User: What surface of the target does this antibody Fv cover?

The target is the translation elongation factor EF1B beta/delta subunit guanine nucleotide exchange domain-containing protein from the DPANN group, possibly one domain of it: MGMAMAVYRIYPEENADLAQLVDEISKIDKVKSVQREPIAFGLEVIKVGILFDDKKDKPEETEEKIRSLAGVREMESLDVTLIS

The starting design: VH: QVQLQESGPGLVKPSETLSLTCTVSGGPVLSDGVAVGWIRQPPGKGLEWIGSINRFRSINYNPSLKSRVTISVDTSKNQFSLKMNSMTAADTAVYYCARFHYEIIDVDTMLITMYAEYWGQGTLVTVSS VL: QSALTQPPSVSGAPGQRVAISCTGSSANIGGGALVHWYQQLPRTAPKLLIYGNDQRASGVPDRFSGSQSGTSASLVITGLQPEDEADYFCQSYDNFFFSVVFGTGTKVTVL

This is the structural model for those sequences.
Amino acid sequence: MGMAMAVYRIYPEENADLAQLVDEISKIDKVKSVQREPIAFGLEVIKVGILFDDKKDKPEETEEKIRSLAGVREMESLDVTLIS
Amino acid sequence: QVQLQESGPGLVKPSETLSLTCTVSGGPVLSDGVAVGWIRQPPGKGLEWIGSINRFRSINYNPSLKSRVTISVDTSKNQFSLKMNSMTAADTAVYYCARFHYEIIDVDTMLITMYAEYWGQGTLVTVSS
Amino acid sequence: QSALTQPPSVSGAPGQRVAISCTGSSANIGGGALVHWYQQLPRTAPKLLIYGNDQRASGVPDRFSGSQSGTSASLVITGLQPEDEADYFCQSYDNFFFSVVFGTGTKVTVL
């Protein structure tokens, strides 16, 4: 069976250092993709892809690691899709 | 060969809820790389995607309709359904059920593609007092 | 994501070439979003014609071809036939709203 990707949008705290937050998120195990994403007038959010084996893994542990980082205000689940 | 058939009422009163069902034959309603959902077309106008659901039960809706739409799947009947609340004359349209192919085309940018591979024949829903 | 813009209509004589544009932006087509095309014959459901910018769906004649360049995509019909008279819609996926977006539609008339 295949690998799946769960995609999230991370809303940073108002004064968070986005470059630092992106770096911290990218170092978490199973995080595959991290991108800054403009949403309005100079405001940015972070789009994150978590890669997991849909039969062996659950993304919830990785979700909690991201949610617990300093500077993360909110975390929104966007999609889950099969890779390949 | 996969086939899709819409069923439900052709007439709905203003402010009431539309309920449509799509029956899938020739294959499972949900499988790898598949999403199912709904598209509508007002008479003489273009196509509008309503929403879809995939085998991970990840559901996405057209942002302009999200507040009043619910899509669900019943795998035991090989069916999926649309409910749309608070219908108005502007919601008069042909409603199509559809089966979509979807995949990630670039993992690094999380870029997804999705297209309707199979369509039902469509059912006209008229909203009239 | 903004709608994908298509000309309202195009026409050609039998045997001629017609092209239908599908204009997006750097945020969608220009950013790598793939474009798909549907043919809708009068009083019928749409059917998939081209997927992934340039791949023909099963049973589609090779006189239909698709391409993408910059922020736009194009559907070309060569050797135009009377049965090609239909509405044509482009479509892509909005990766910000996670939604399917159709173009405005083009009516092809065979003269």
């Amino acid at each position: 069976m295949g690998m799946a990707m769960a995609v999230y949008r991370i809303y940073p705290e108002e004064n968070a250092d986005l470059a630092q937050l992106v770096d911290e998120i990218s170092k978490i195990d199973k995080v595959k993709s991290v991108q800054r994403e403009p949403i309005a007038f100079g405001l940015e959010v972070i789009k994150v892809g978590i890669l997991f084996d849909d039969k062996k893994d659950k993304p919830e542990e990785t979700e909690e690691k991201i949610r617990s980082l300093a500077g993360v205000r909110e975390m929104e689940s966007l999609d889950v899709t099969l890779i390949s | 060969q996969v086939q899709l058939q819409e069923s439900g009422p052709g007439l709905v009163k203003p402010s009431e809820t539309l309920s449509l069902t799509c029956t899938v034959s020739g294959g499972p309603v949900l499988s790898d790389g598949v999403a199912v959902g709904w598209i509508r077309q007002p008479p003489g106008k273009g196509l509008e995607w309503i929403g879809s659901i995939n085998r991970f039960r990840s559901i996405n809706y057209n942002p302009s309709l999200k507040s009043r739409v619910t899509i669900s799947v019943d795998t035991s009947k090989n069916q999926f359904s649309l409910k749309m609340n608070s219908m108005t004359a502007a919601d008069t349209a042909v409603y199509y059920c559809a089966r979509f192919h979807y995949e990630i085309i670039d993992v690094d940018t999380m870029l997804i593609t999705m297209y309707a591979e199979y369509w039902g024949q469509g059912t006209l829903v008229t909203v009239s007092s | 994501q903004s709608a994908l813009t298509q000309p309202p209509s195009v026409s050609g004589a039998p045997g001629q070439r017609v092209a239908i544009s599908c204009t997006g932006s750097s945020a969608n087509i220009g950013g790598g979003a793939l474009v798909h095309w549907y043919q809708q014959l009068p009083r019928t459901a749409p059917k998939l014609l081209i997927y992934g910018n340039d791949q023909r769906a099963s049973g589609v004649p090779d006189r239909f071809s698709g391409s993408q360049s910059g922020t736009s995509a194009s559907l070309v019909i060569t050797g135009l036939q009377p049965e090609d008279e239909a509405d044509y819609f482009c479509q892509s996926y909005d990766n910000f709203f996670f939604s399917v977006v159709f173009g405005t539609g083009t009516k092809v008339t065979v003269l």

Advisor: Mostly beta strands, with a few loop residues. The heavy chain (HC) meets M5, K32, Q35, D54 and D79 to I83, while the light chain (LC) reaches R9, E37, I39 and L78. Both touch K47. Antibody residues carry HC or LC, unprefixed residues are the target's, and numbering is sequential along each chain. All structures and binding effects here are computed, not measured.

User: HC M110, in CDR-H3, lies against S33, Q35, K47, V48 and G49. Tighter or looser binding after HC M110V?

Advisor: Neither, really, in the prediction, so the starting design remains the baseline. Valine rests on M5 and V7 instead, and this hydrophobic contact may offset the lost reach.

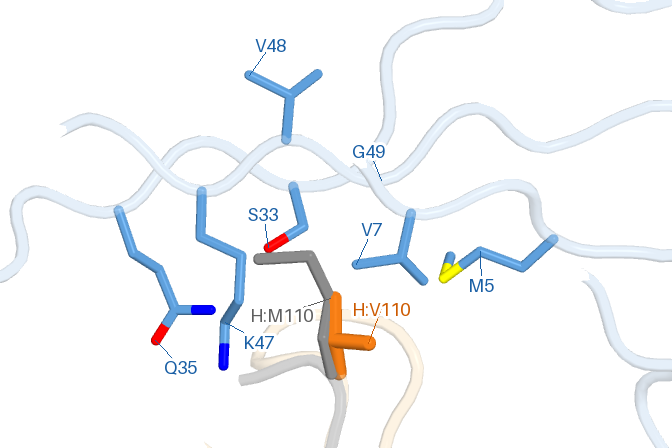
HC M110V near the target's M5, V7, Q35 and K47, with the old side chain gray, the new one orange and target residues blue. Only one of the repeated predictions is pictured each time, with dashes for its possible hydrogen bonds; the description keeps to bonds found in a majority of the models.

User: HC T109, next door, touches Q35. Does the HC T109H mutant retain, exceed or fall short of the baseline's binding?

Advisor: It is predicted to retain it. Histidine only grazes Q35 and K47, suggesting that threonine's contact contributes little.

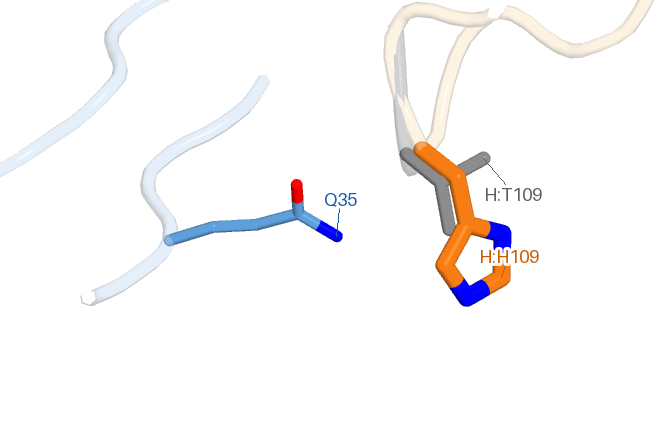
HC T109H beside Q35.

User: LC F98, in CDR-L3, sits against K47, L78 and D79. Is LC F98W harmful or helpful?

Advisor: Neither, apparently, in the model. Tryptophan trades K47 for V7 and hydrogen-bonds to D79, as HC N54 now does too. The contacts don't explain the lack of improvement.

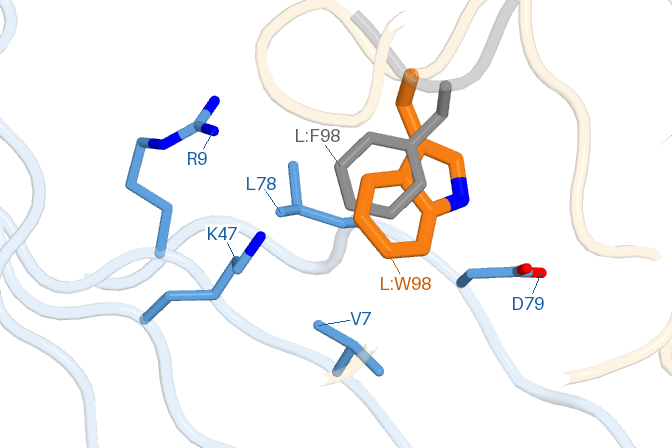
LC F98W among V7, K47, L78 and D79.

User: HC T109L replaces the threonine touching Q35. Tighter or looser?

Advisor: Predicted binding is about the same. Like histidine, leucine just skims Q35 and K47, so this position seems tolerant.

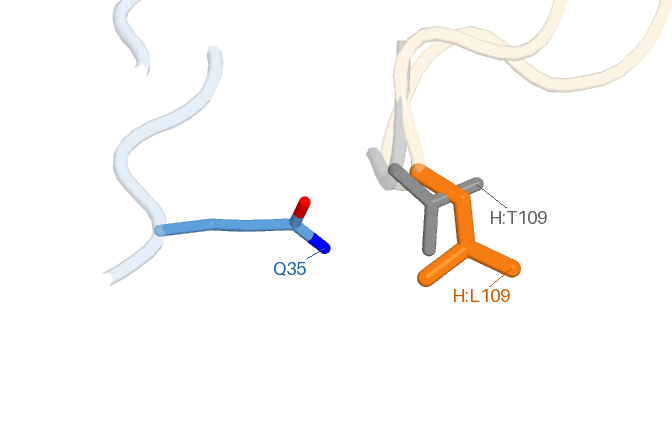
HC T109L beside Q35.

User: HC R55, in CDR-H2, forms a salt bridge with D54. How does HC R55K compare with the baseline?

Advisor: It retains the computed binding. Lysine keeps the charge but makes no lasting target contact, so the bridge may be worth little.

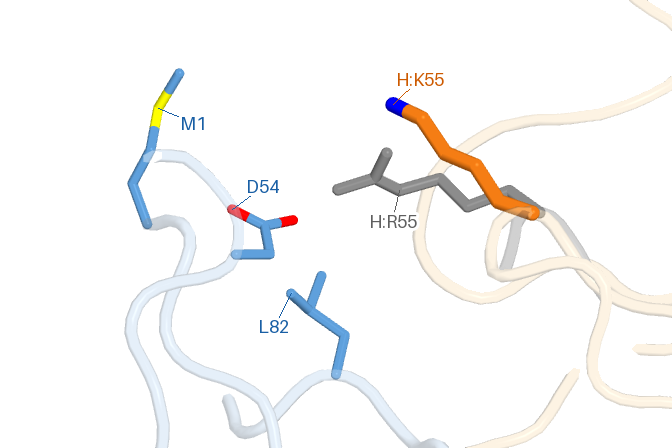
HC R55K with M1, D54 and L82.

User: HC M110T replaces the methionine spanning S33, Q35 and K47 to G49. Harmful or helpful?

Advisor: Harmful, by prediction, so methionine stays. Threonine meets M5 and V7, and the backbone bond from LC N95 to K47 is lost. Since similarly shaped valine is tolerated, the hydroxyl probably suits this hydrophobic patch poorly.

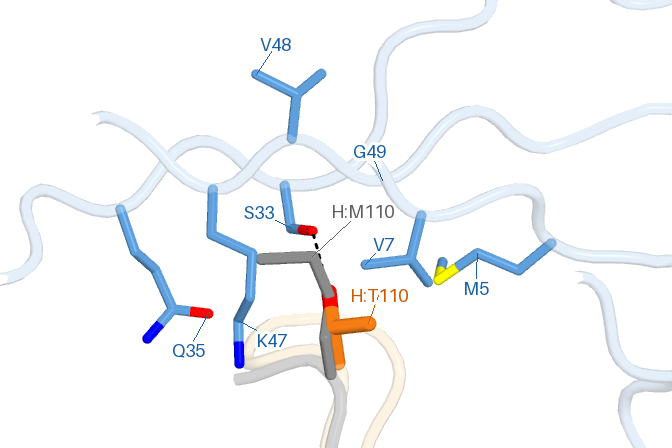
HC M110T near M5, V7, Q35 and K47.

User: HC G33, in CDR-H1, has no consistent target contact. Tighter or looser after HC G33F?

Advisor: Far tighter, as modelled, and this mutant becomes the baseline. Phenylalanine covers L82, I83 and S84. In CDR-H3, HC E103 gains a hydrogen bond to S84, and HC I104 touches I83 and bonds backbone to backbone with L82. The ring probably buries hydrophobic surface and steadies the target's end against that loop.

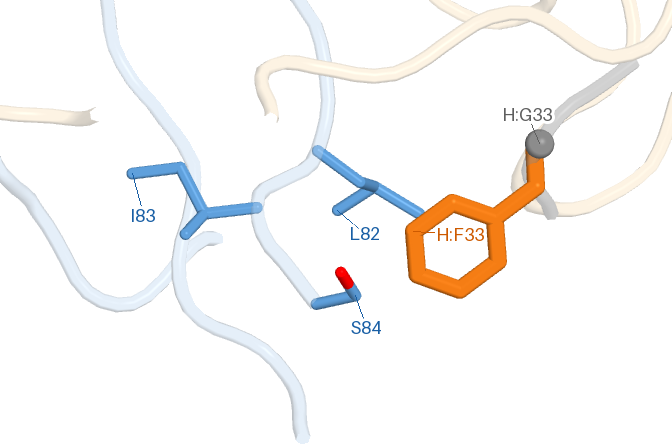
HC G33F with L82, I83 and S84.

User: HC Y102, in CDR-H3, contacts T81 and now hydrogen-bonds to D79. Does HC Y102H retain, exceed or fall short of the baseline's binding?

Advisor: It is predicted to exceed it, and joins the baseline. Histidine keeps those interactions and bonds to T81 through its own backbone. HC S58 settles against V80, and HC I112 against D79. A smaller side chain may let the antibody sit closer to this strand.

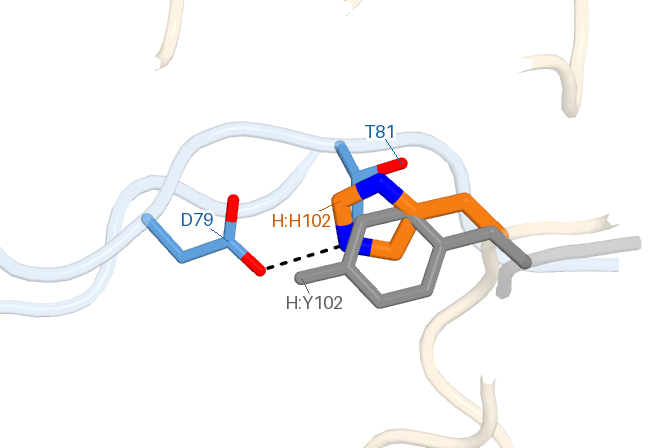
HC Y102H with D79 and T81.

User: HC H102T replaces that histidine, bonded to D79 and T81. Harmful or helpful?

Advisor: Neither, in the prediction, and histidine stays. Threonine merely brushes T81, so shedding tyrosine's bulk may matter more than histidine's particular bonds.

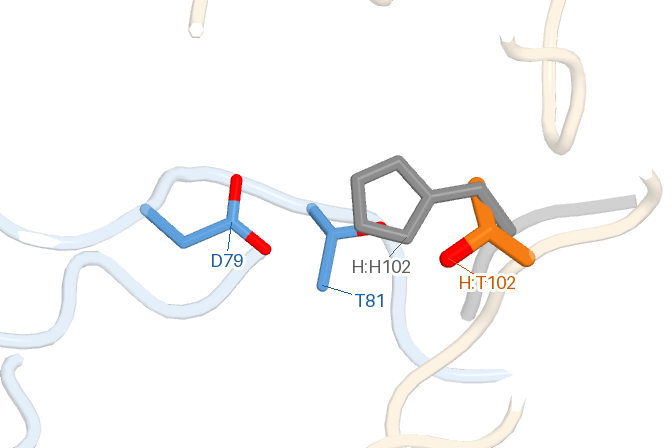
HC H102T with D79 and T81.

User: HC F56, in CDR-H2, nestles among A4, D54, V80, T81 and L82. Tighter or looser after HC F56N?

Advisor: Looser, as computed, so phenylalanine stays. Asparagine keeps only V80, and HC R55 loses its bridge to D54. That bridge seems dispensable, making the ring's lost packing the likelier cause.

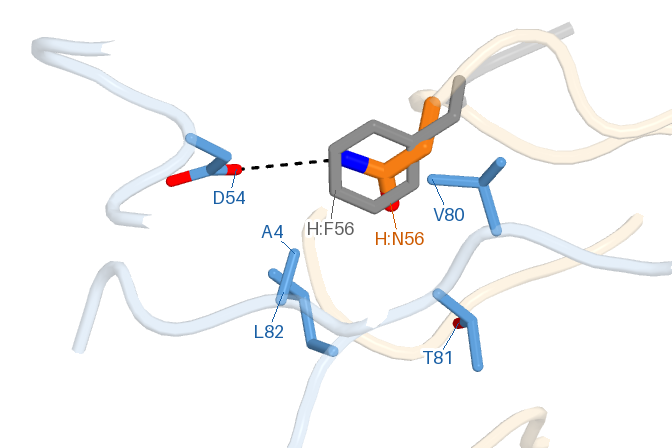
HC F56N among A4, D54, V80, T81 and L82.

User: The backbone of LC N95, in CDR-L3, hydrogen-bonds to K47. How does LC N95R compare with the baseline?

Advisor: It retains the predicted binding. Arginine loses that bond and makes only glancing contact with R9, E37 and K47, suggesting the bond is not essential.

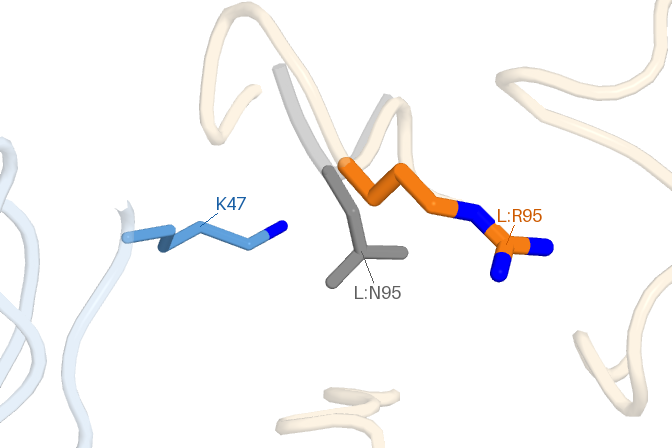
LC N95R beside K47.

User: HC I104 touches M5, T81 and I83 and pairs with the L82 backbone. Is HC I104V harmful or helpful?

Advisor: Helpful, apparently: modelled binding improves, and the baseline takes this mutation. Valine keeps those contacts and also presses against L82. HC F56 reaches F52, the HC D108 backbone bonds to S33 and LC Y93 bonds to D79, though HC S58 loses its bonds to D79 and V80. Trimming a methyl group may let the interface settle more snugly.

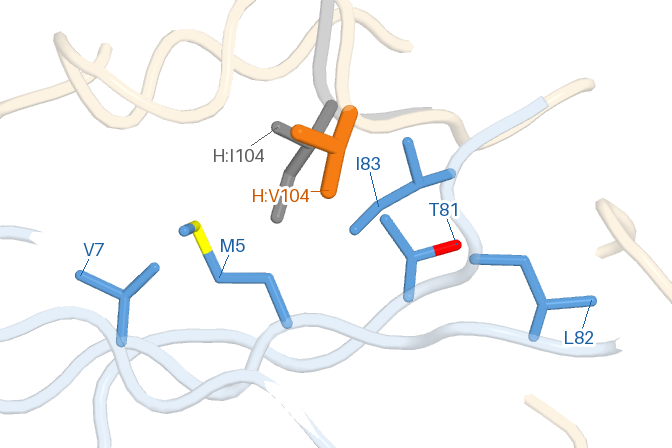
HC I104V with M5, T81, L82 and I83.

User: HC L111, in CDR-H3, makes no sustained target contact. Tighter or looser after HC L111Q?

Advisor: Neither, really, by prediction. Glutamine doesn't engage the target either, which probably explains the tolerance.

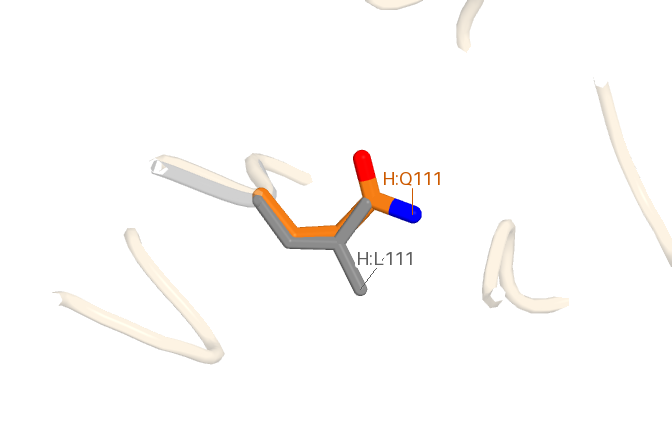
HC L111Q, with no target residue close enough to draw.

User: HC D108, in the same loop, has a salt bridge with K32, and its backbone bonds to S33. Does HC D108S retain, exceed or fall short of the baseline's binding?

Advisor: It is expected to retain it. Serine gives up the charge, and its backbone bonds to Q35 instead, so this bridge also seems dispensable.

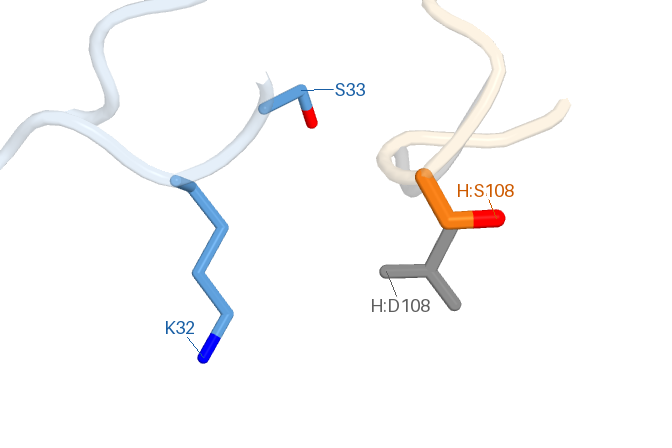
HC D108S with K32 and S33.

User: HC N60, in CDR-H2, hydrogen-bonds to the L78 backbone. Is HC N60Q harmful or helpful?

Advisor: Neither, as modelled. Glutamine adds a bond to D79, and HC S58 regains its bond to V80. These may only repay the cost of displacing water.

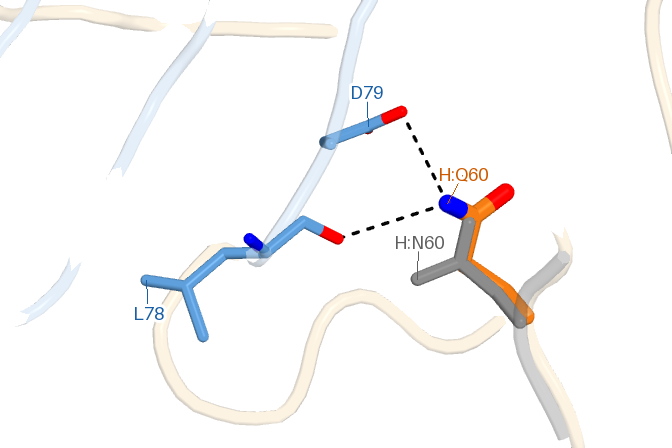
HC N60Q with L78 and D79.

User: Which design comes out best, and what does this target want?

Advisor: HC G33F+Y102H+I104V, predicted to bind far better than the start: VH: QVQLQESGPGLVKPSETLSLTCTVSGGPVLSDFVAVGWIRQPPGKGLEWIGSINRFRSINYNPSLKSRVTISVDTSKNQFSLKMNSMTAADTAVYYCARFHHEVIDVDTMLITMYAEYWGQGTLVTVSS VL: QSALTQPPSVSGAPGQRVAISCTGSSANIGGGALVHWYQQLPRTAPKLLIYGNDQRASGVPDRFSGSQSGTSASLVITGLQPEDEADYFCQSYDNFFFSVVFGTGTKVTVL

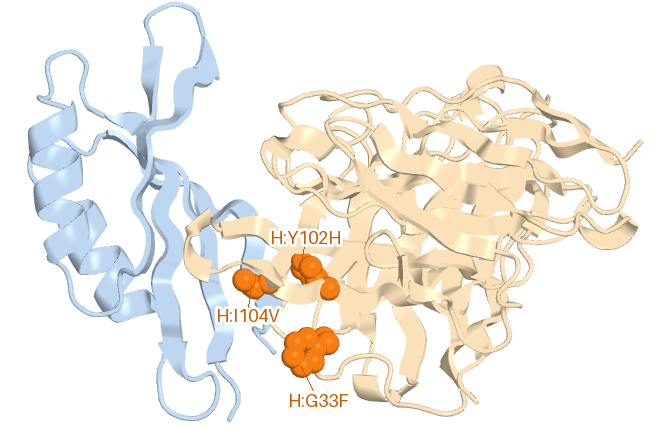
The final complex, with the target pale blue, the antibody pale orange and the side chains of HC G33F+Y102H+I104V as orange spheres.

The predictions favor close packing along D79 to S84: aromatic rings at HC 33 and HC 56, something smaller than tyrosine at HC 102, and compact, hydrophobic valine at HC 104. They also favor a nonpolar side chain at HC 110, over M5 and V7. Extra hydrogen bonds to D79 bring no reliable predicted gain, and either salt bridge appears individually expendable. What the predictions disfavor is a small polar residue at HC 56 or HC 110.